User: The target is a Streptococcus acetyltransferase (GNAT) family protein.

Target sequence: MDYFYIMPLPQDLALEIANQWRYQPPLDAYTISANPEIYAVMISPEARGDRFFAVIRNAALMGYFCIDQDGETVDIRLGMKPSLTGQGNGRAFYQAIEDYLVEHVQPASIKLTVASSHQVAQKLFHALGFTEIEKQAEYIKMEKKLVCD

Starting binder: SFSKKQYEAYLKIKELTLEEKMKLIPGQKFEIKGDKVYVKDKDGNVLNEMSLETFEKMIDEAGPYFYDKVVN

In silico complex, binder last:
Amino acid sequence: MDYFYIMPLPQDLALEIANQWRYQPPLDAYTISANPEIYAVMISPEARGDRFFAVIRNAALMGYFCIDQDGETVDIRLGMKPSLTGQGNGRAFYQAIEDYLVEHVQPASIKLTVASSHQVAQKLFHALGFTEIEKQAEYIKMEKKLVCD
Amino acid sequence: SFSKKQYEAYLKIKELTLEEKMKLIPGQKFEIKGDKVYVKDKDGNVLNEMSLETFEKMIDEAGPYFYDKVVN
């Protein structure tokens, strides 16, 4: 049985993600060190603030997410450790994040952006109840509406 | 926020040594070298490393959830 823990992203893990995680084409756009603006935010405790979180599974770093809340909508960016990708971990990883958001943020909807080249993720998010709300050449924006209690 | 059982576990965890706290996390092995902790699988492969400070924060915040499973 897997046990998930989510905590504000600590500096040592932020530096691991920013400096060491590498994704292979066609997913190389997710590599943080190749994206100067995101890189600068992630490596600075002040800039990342309380918006970035580590997803820890059984005491090991599984991935991260960050949130940008706009009213009742939360926009998320998420990334799983490269060595864990392509092995059927995506559903459990996302569900841990959604459970955290439902418990702590209680949004009316969740938005995310997926690379147009990442077909596996697109299929996963459709199965999880996301629908496409914007489609561009390089990316697709998707939204999942939630029922608030 | 903690359930009543989790709060009771939190109070008990405050009395534990770091070594005792490490036993609350099922399925993983840990090796402490200086100010770093290496998280290992059952075969001894290093899954990741973190600072001792990060590890202690994780255990203090997550330990009550793990303790509740182990005790019950």

Model: All structures and outcomes here are computed by a prediction model, and none is measured.

User: What would you expect from E61N/Y65R in the binder?

Model: Expect weaker binding. Binder E61 lies against target Y5 and hydrogen-bonds to it, while Y65 only grazes target Y3. The mutant has no reliable pose, so the cause is unclear and the starting binder remains the baseline.

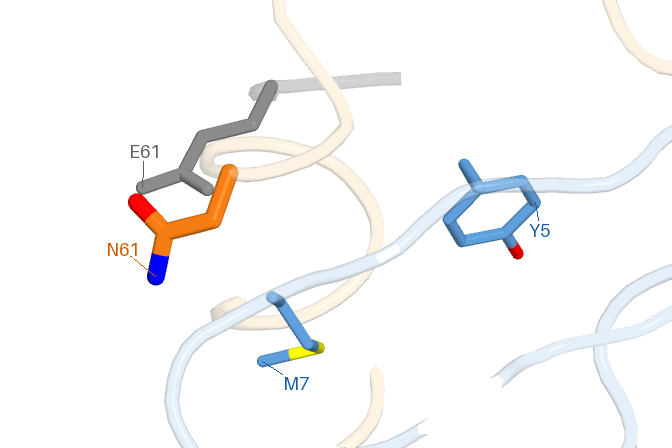
E61N near target Y5 and M7, with the old side chain gray, the new one orange and target residues blue. The close-ups each come from a single predicted structure, whose polar contacts are dashed; the text follows the consensus of the predictions, so the two can differ.

User: Is Q28H/V39I/L47F/N48I stronger or weaker?

Model: Weaker, by prediction. In the baseline, V39 and L47 rest on target A60, while Q28 and N48 hydrogen-bond to the backbone of target N58 and L61, respectively. Isoleucine cannot make N48's side-chain bond, which may contribute, but the mutant cannot be placed with confidence.

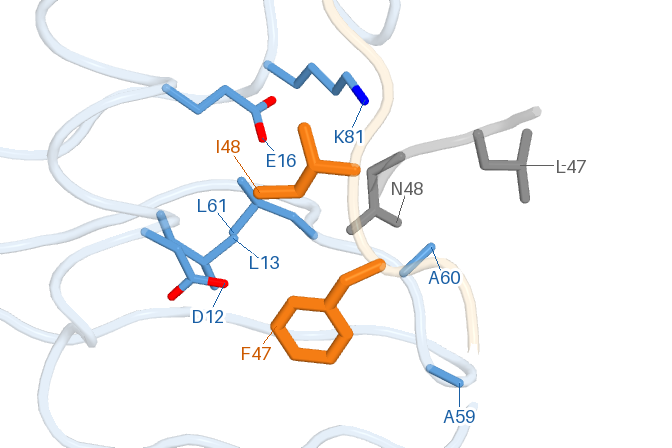
N48I and L47F near target A60, L61 and K81.

User: Suppose V39W/M58W were present. Would this be a poorer binder?

Model: Yes, it is predicted to be poorer. Binder V39 meets target A60, and M58 fits against target Y5, I56 and A59. Tryptophans may be too bulky here, though there is no dependable pose to check.

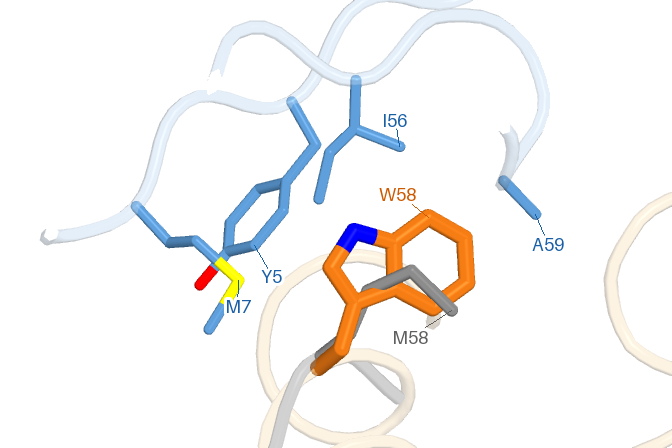
M58W overlaid on the earlier pose, near target Y5, I56 and A59.

User: Does I25V/M58V/E61G reduce affinity?

Model: No, it raises predicted affinity greatly and becomes the baseline. The binder's loop residue 25 moves from target A59 to N58. In the third helix, V58 keeps target I56 and A59 but leaves Y5, and G61 gives up the hydrogen bond to Y5. Binder M50 and T54 gain contact with target L13. Smaller side chains may let the helix settle differently, though no single replacement can be credited.

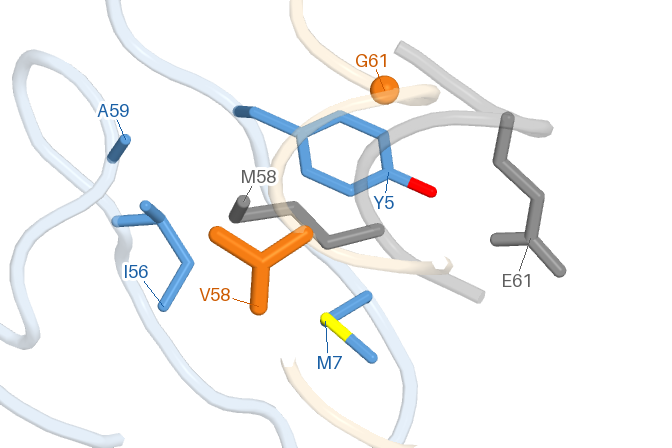
M58V and E61G near target Y5, I56 and A59.

User: Say what L47H/E49A/M50A/Y65F does to the interaction.

Model: It loosens the modelled interaction. H47 lacks L47's backbone hydrogen bond to target K81, A50 barely reaches the target L13 that M50 lay against, and binder V39 leaves target A60. Position 49 stays marginal, and F65 keeps its contact with target Y3. The losses along the third strand plausibly outweigh new contacts from binder A62 and F66.

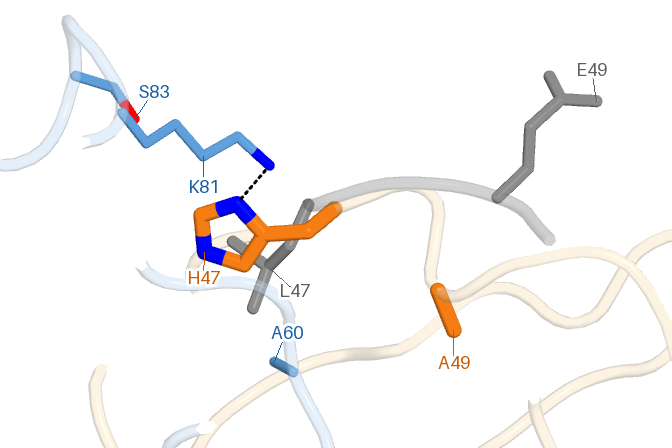
L47H and E49A near target A60, K81 and S83.

User: Is N48L/Y65K worth synthesizing for tighter binding?

Model: No, it is predicted to bind far worse, with no trustworthy pose. Leucine cannot reproduce N48's hydrogen bond to the backbone of target L61, and lysine removes the ring lying against target Y3. Either could matter.

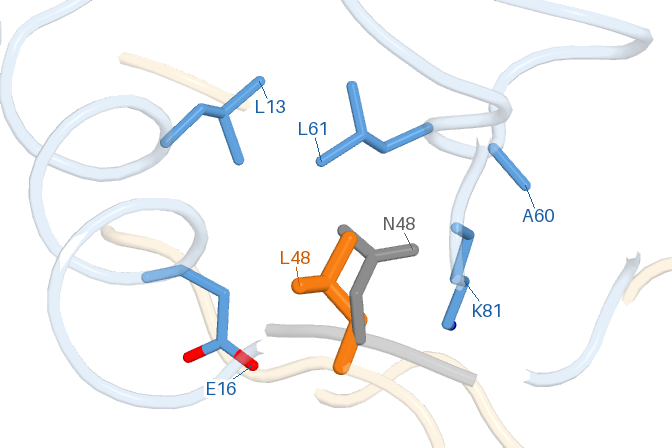
N48L near target E16, A60 and L61.

User: What would you expect from T54I/V58I?

Model: Expect much weaker binding. Binder T54 nestles against target P10, D12 and L13 and hydrogen-bonds to D12. Isoleucine removes that hydroxyl, and at 58 it adds bulk beside target I56 and A59. Both explanations are inferences, as the mutant's placement is uncertain.

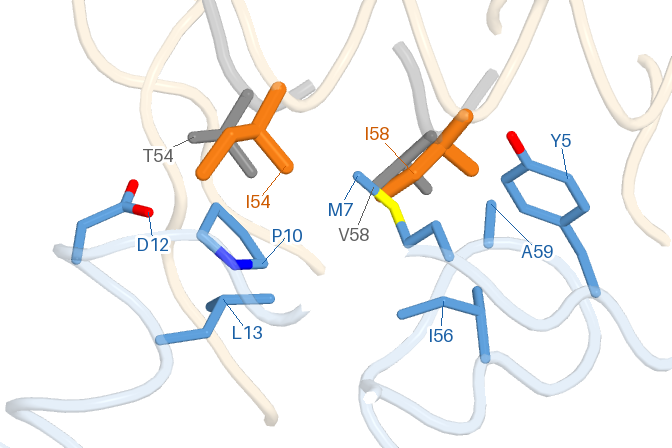
V58I and T54I overlaid on the earlier pose, near target D12, L13, I56 and A59.

User: Stronger or weaker for V39L/L47F/A62N?

Model: Weaker, in the model. L39 retains contact with target A60, and F47 adds its own while keeping the backbone bond to target K81. Unlike alanine, N62 reaches target Y3 and A59, hydrogen-bonding to the A59 backbone. Binder Q28 loses its packing against target N58, but the contacts do not readily explain the decline.

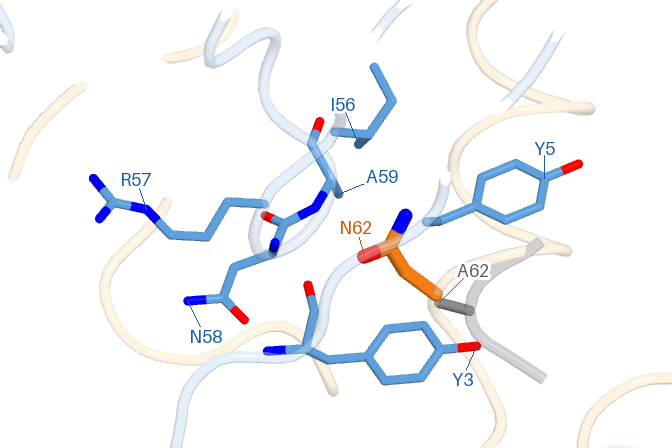
A62N near target Y3, N58 and A59.

User: Would E15S/Q28E/E49V/A62I make a poorer binder?

Model: No, a better one is predicted, and it becomes the baseline. Where A62 had no steady contact, I62 fits against target Y3, Y5, N58 and A59, a plausible gain from burying a hydrophobic side chain. Residue 28 switches its hydrogen bond from the backbone of target N58 to that of A59, and binder N48 gains a bond to target E16. S15 makes no lasting contact and V49 remains peripheral. The credit belongs to the set.

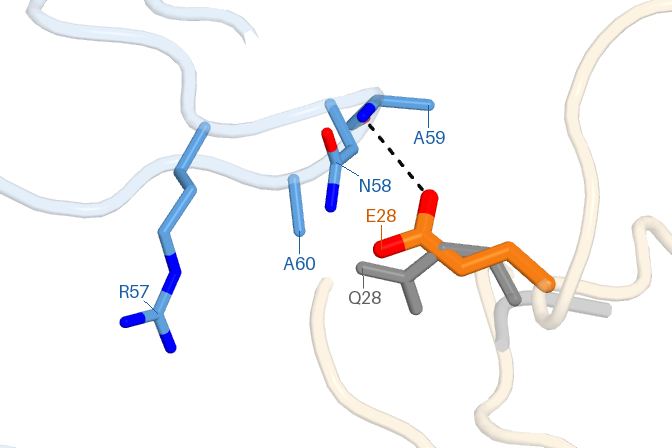
Q28E near target R57, N58 and A59.

User: Does I62L/K69D reduce affinity?

Model: Yes, predicted affinity falls. L62 touches the same target residues as I62, and D69 adds packing and a hydrogen bond to target Y3. However, binder E28 and V39 both lose hold of target A59. Leucine's different branching may disturb the fit around that loop.

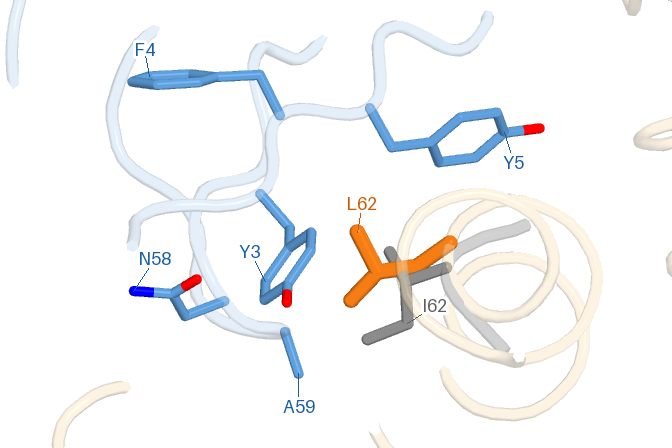
I62L near target Y3, Y5, N58 and A59.

User: Say what V49F/I62L does to the interaction.

Model: It loosens the predicted interaction greatly. F49, like valine, only brushes target L13 and E16. L62 keeps target A59 but loses Y3, Y5 and N58, and binder E28 and V39 again leave A59. The recurrence casts suspicion on leucine at 62, although it never appears alone.

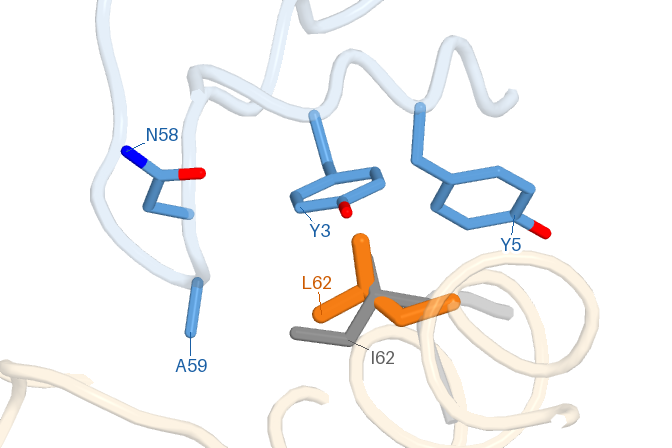
I62L near target Y3, Y5, N58 and A59.

User: Is E28Y/V39W/L47W/N48F worth making for tighter binding?

Model: No, the prediction is worse binding. Y28 loses the hydrogen bond to target A59, W39 has no steady contact, and W47 keeps the backbone bond to target K81 but leaves A60. F48 forfeits the bonds to target E16 and L61. Large rings seem to be poor substitutes for the smaller side chains on this sheet.

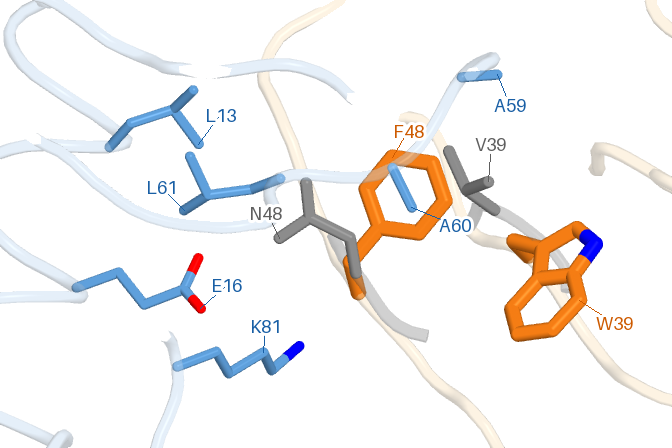
N48F and V39W near target E16, A59, A60 and L61.

User: What would you expect from M22E/K42E?

Model: Expect stronger binding, making this the baseline. Position 22, in the binder's second helix, and position 42, in a loop, have no steady target contact before or after. The binder becomes more negatively charged, but the contacts do not explain the gain.

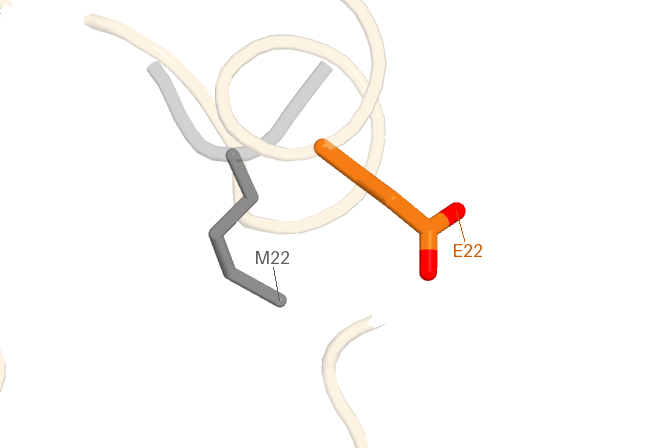
M22E, with no target residue close enough to draw.

User: Is E28R/V49A/I62Y stronger or weaker?

Model: Weaker, as computed. R28 hydrogen-bonds to the backbone of target N58 instead of A59 and brings positive charge close to target R57. Y62 keeps target Y3 and N58 but loses Y5 and A59, while position 49 stays marginal. Repulsion and a poorer fit at 62 could both contribute.

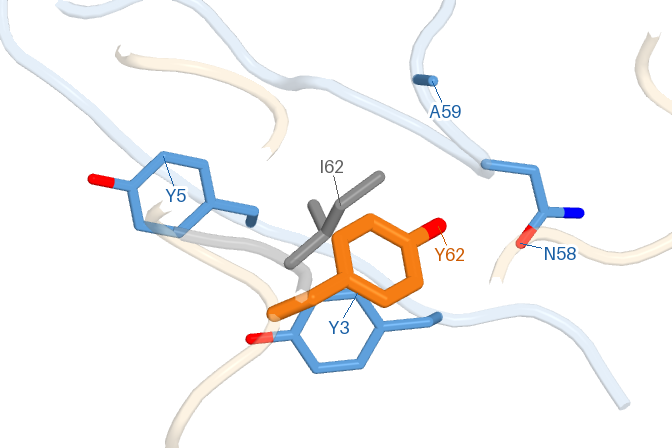
I62Y near target Y3, Y5, N58 and A59.

User: Suppose E28V/M50E/S51T/Y65E were present. Would the binder be poorer?

Model: Yes, far poorer in the prediction, and its pose shifts. T51 loses S51's hydrogen bonds to target D12, E65 leaves target Y3, and V28 touches target N58 instead of bonding to A59. The formerly peripheral residue 50 now meets target A60 and bonds to the L61 backbone, but the binder's bonds to target K81 and E16 disappear. The new contacts apparently cannot make up for the lost ones.

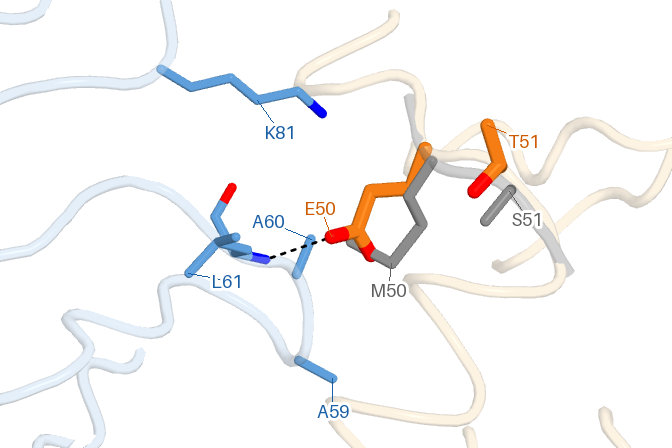
M50E and S51T near target A60, L61 and K81, with the old binder overlaid on the new pose.

User: Does S51P/V58M reduce affinity?

Model: Yes, predicted affinity drops sharply, and no convincing pose emerges. Proline lacks both the hydroxyl and the backbone NH of S51, which hydrogen-bonds to target D12. Methionine restores the longer starting side chain where V58 meets target I56 and A59. Their effects cannot be separated.

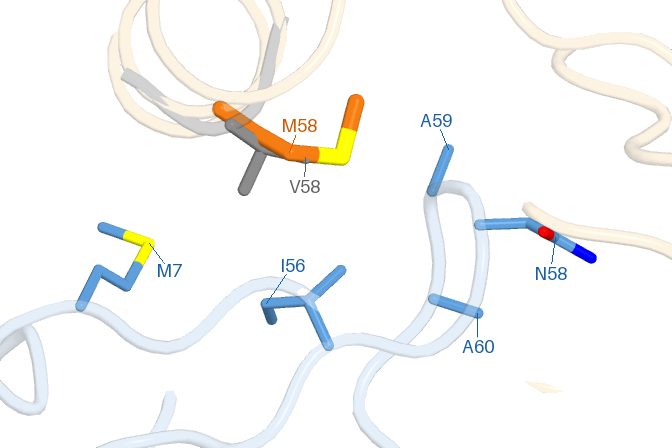
V58M overlaid on the earlier pose, near target I56 and A59.

User: Which design is best overall, and what does this target want?

Model: The best combines I25V/M58V/E61G, E15S/Q28E/E49V/A62I and M22E/K42E. It has a confidently modelled interface and is predicted to bind far better than the starting binder.

Final sequence: SFSKKQYEAYLKIKSLTLEEKEKLVPGEKFEIKGDKVYVKDEDGNVLNVMSLETFEKVIDGIGPYFYDKVVN

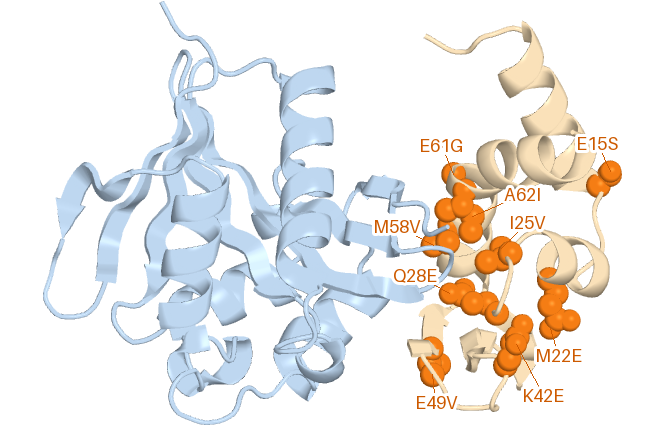
The final complex, with the target pale blue, the binder pale orange and side chains that differ from the start as orange spheres.

Every mutant carries several replacements, so preferences at single positions are inferences. The predictions favor compact hydrophobic side chains around the target's loop at N58 and A59: binder V39, V58 against target I56 and A59, and I62 reaching target Y3 and Y5. Binder F30 also covers target A59, the aromatic Y65 and F66 meet target Y3, and K57 lies against target M7.

They also favor polar anchors: binder S51 and T54 for target D12, N48 for target E16 and the L61 backbone, and E28 for the A59 backbone. Binder L47 adds a backbone bond to target K81.

The predictions argue against hydrophobic replacements at binder 48 or 54, changes to S51, tryptophan at 39, anything larger than valine at 58, leucine or tyrosine in place of I62, charged residues at 65, and positive charge near target R57.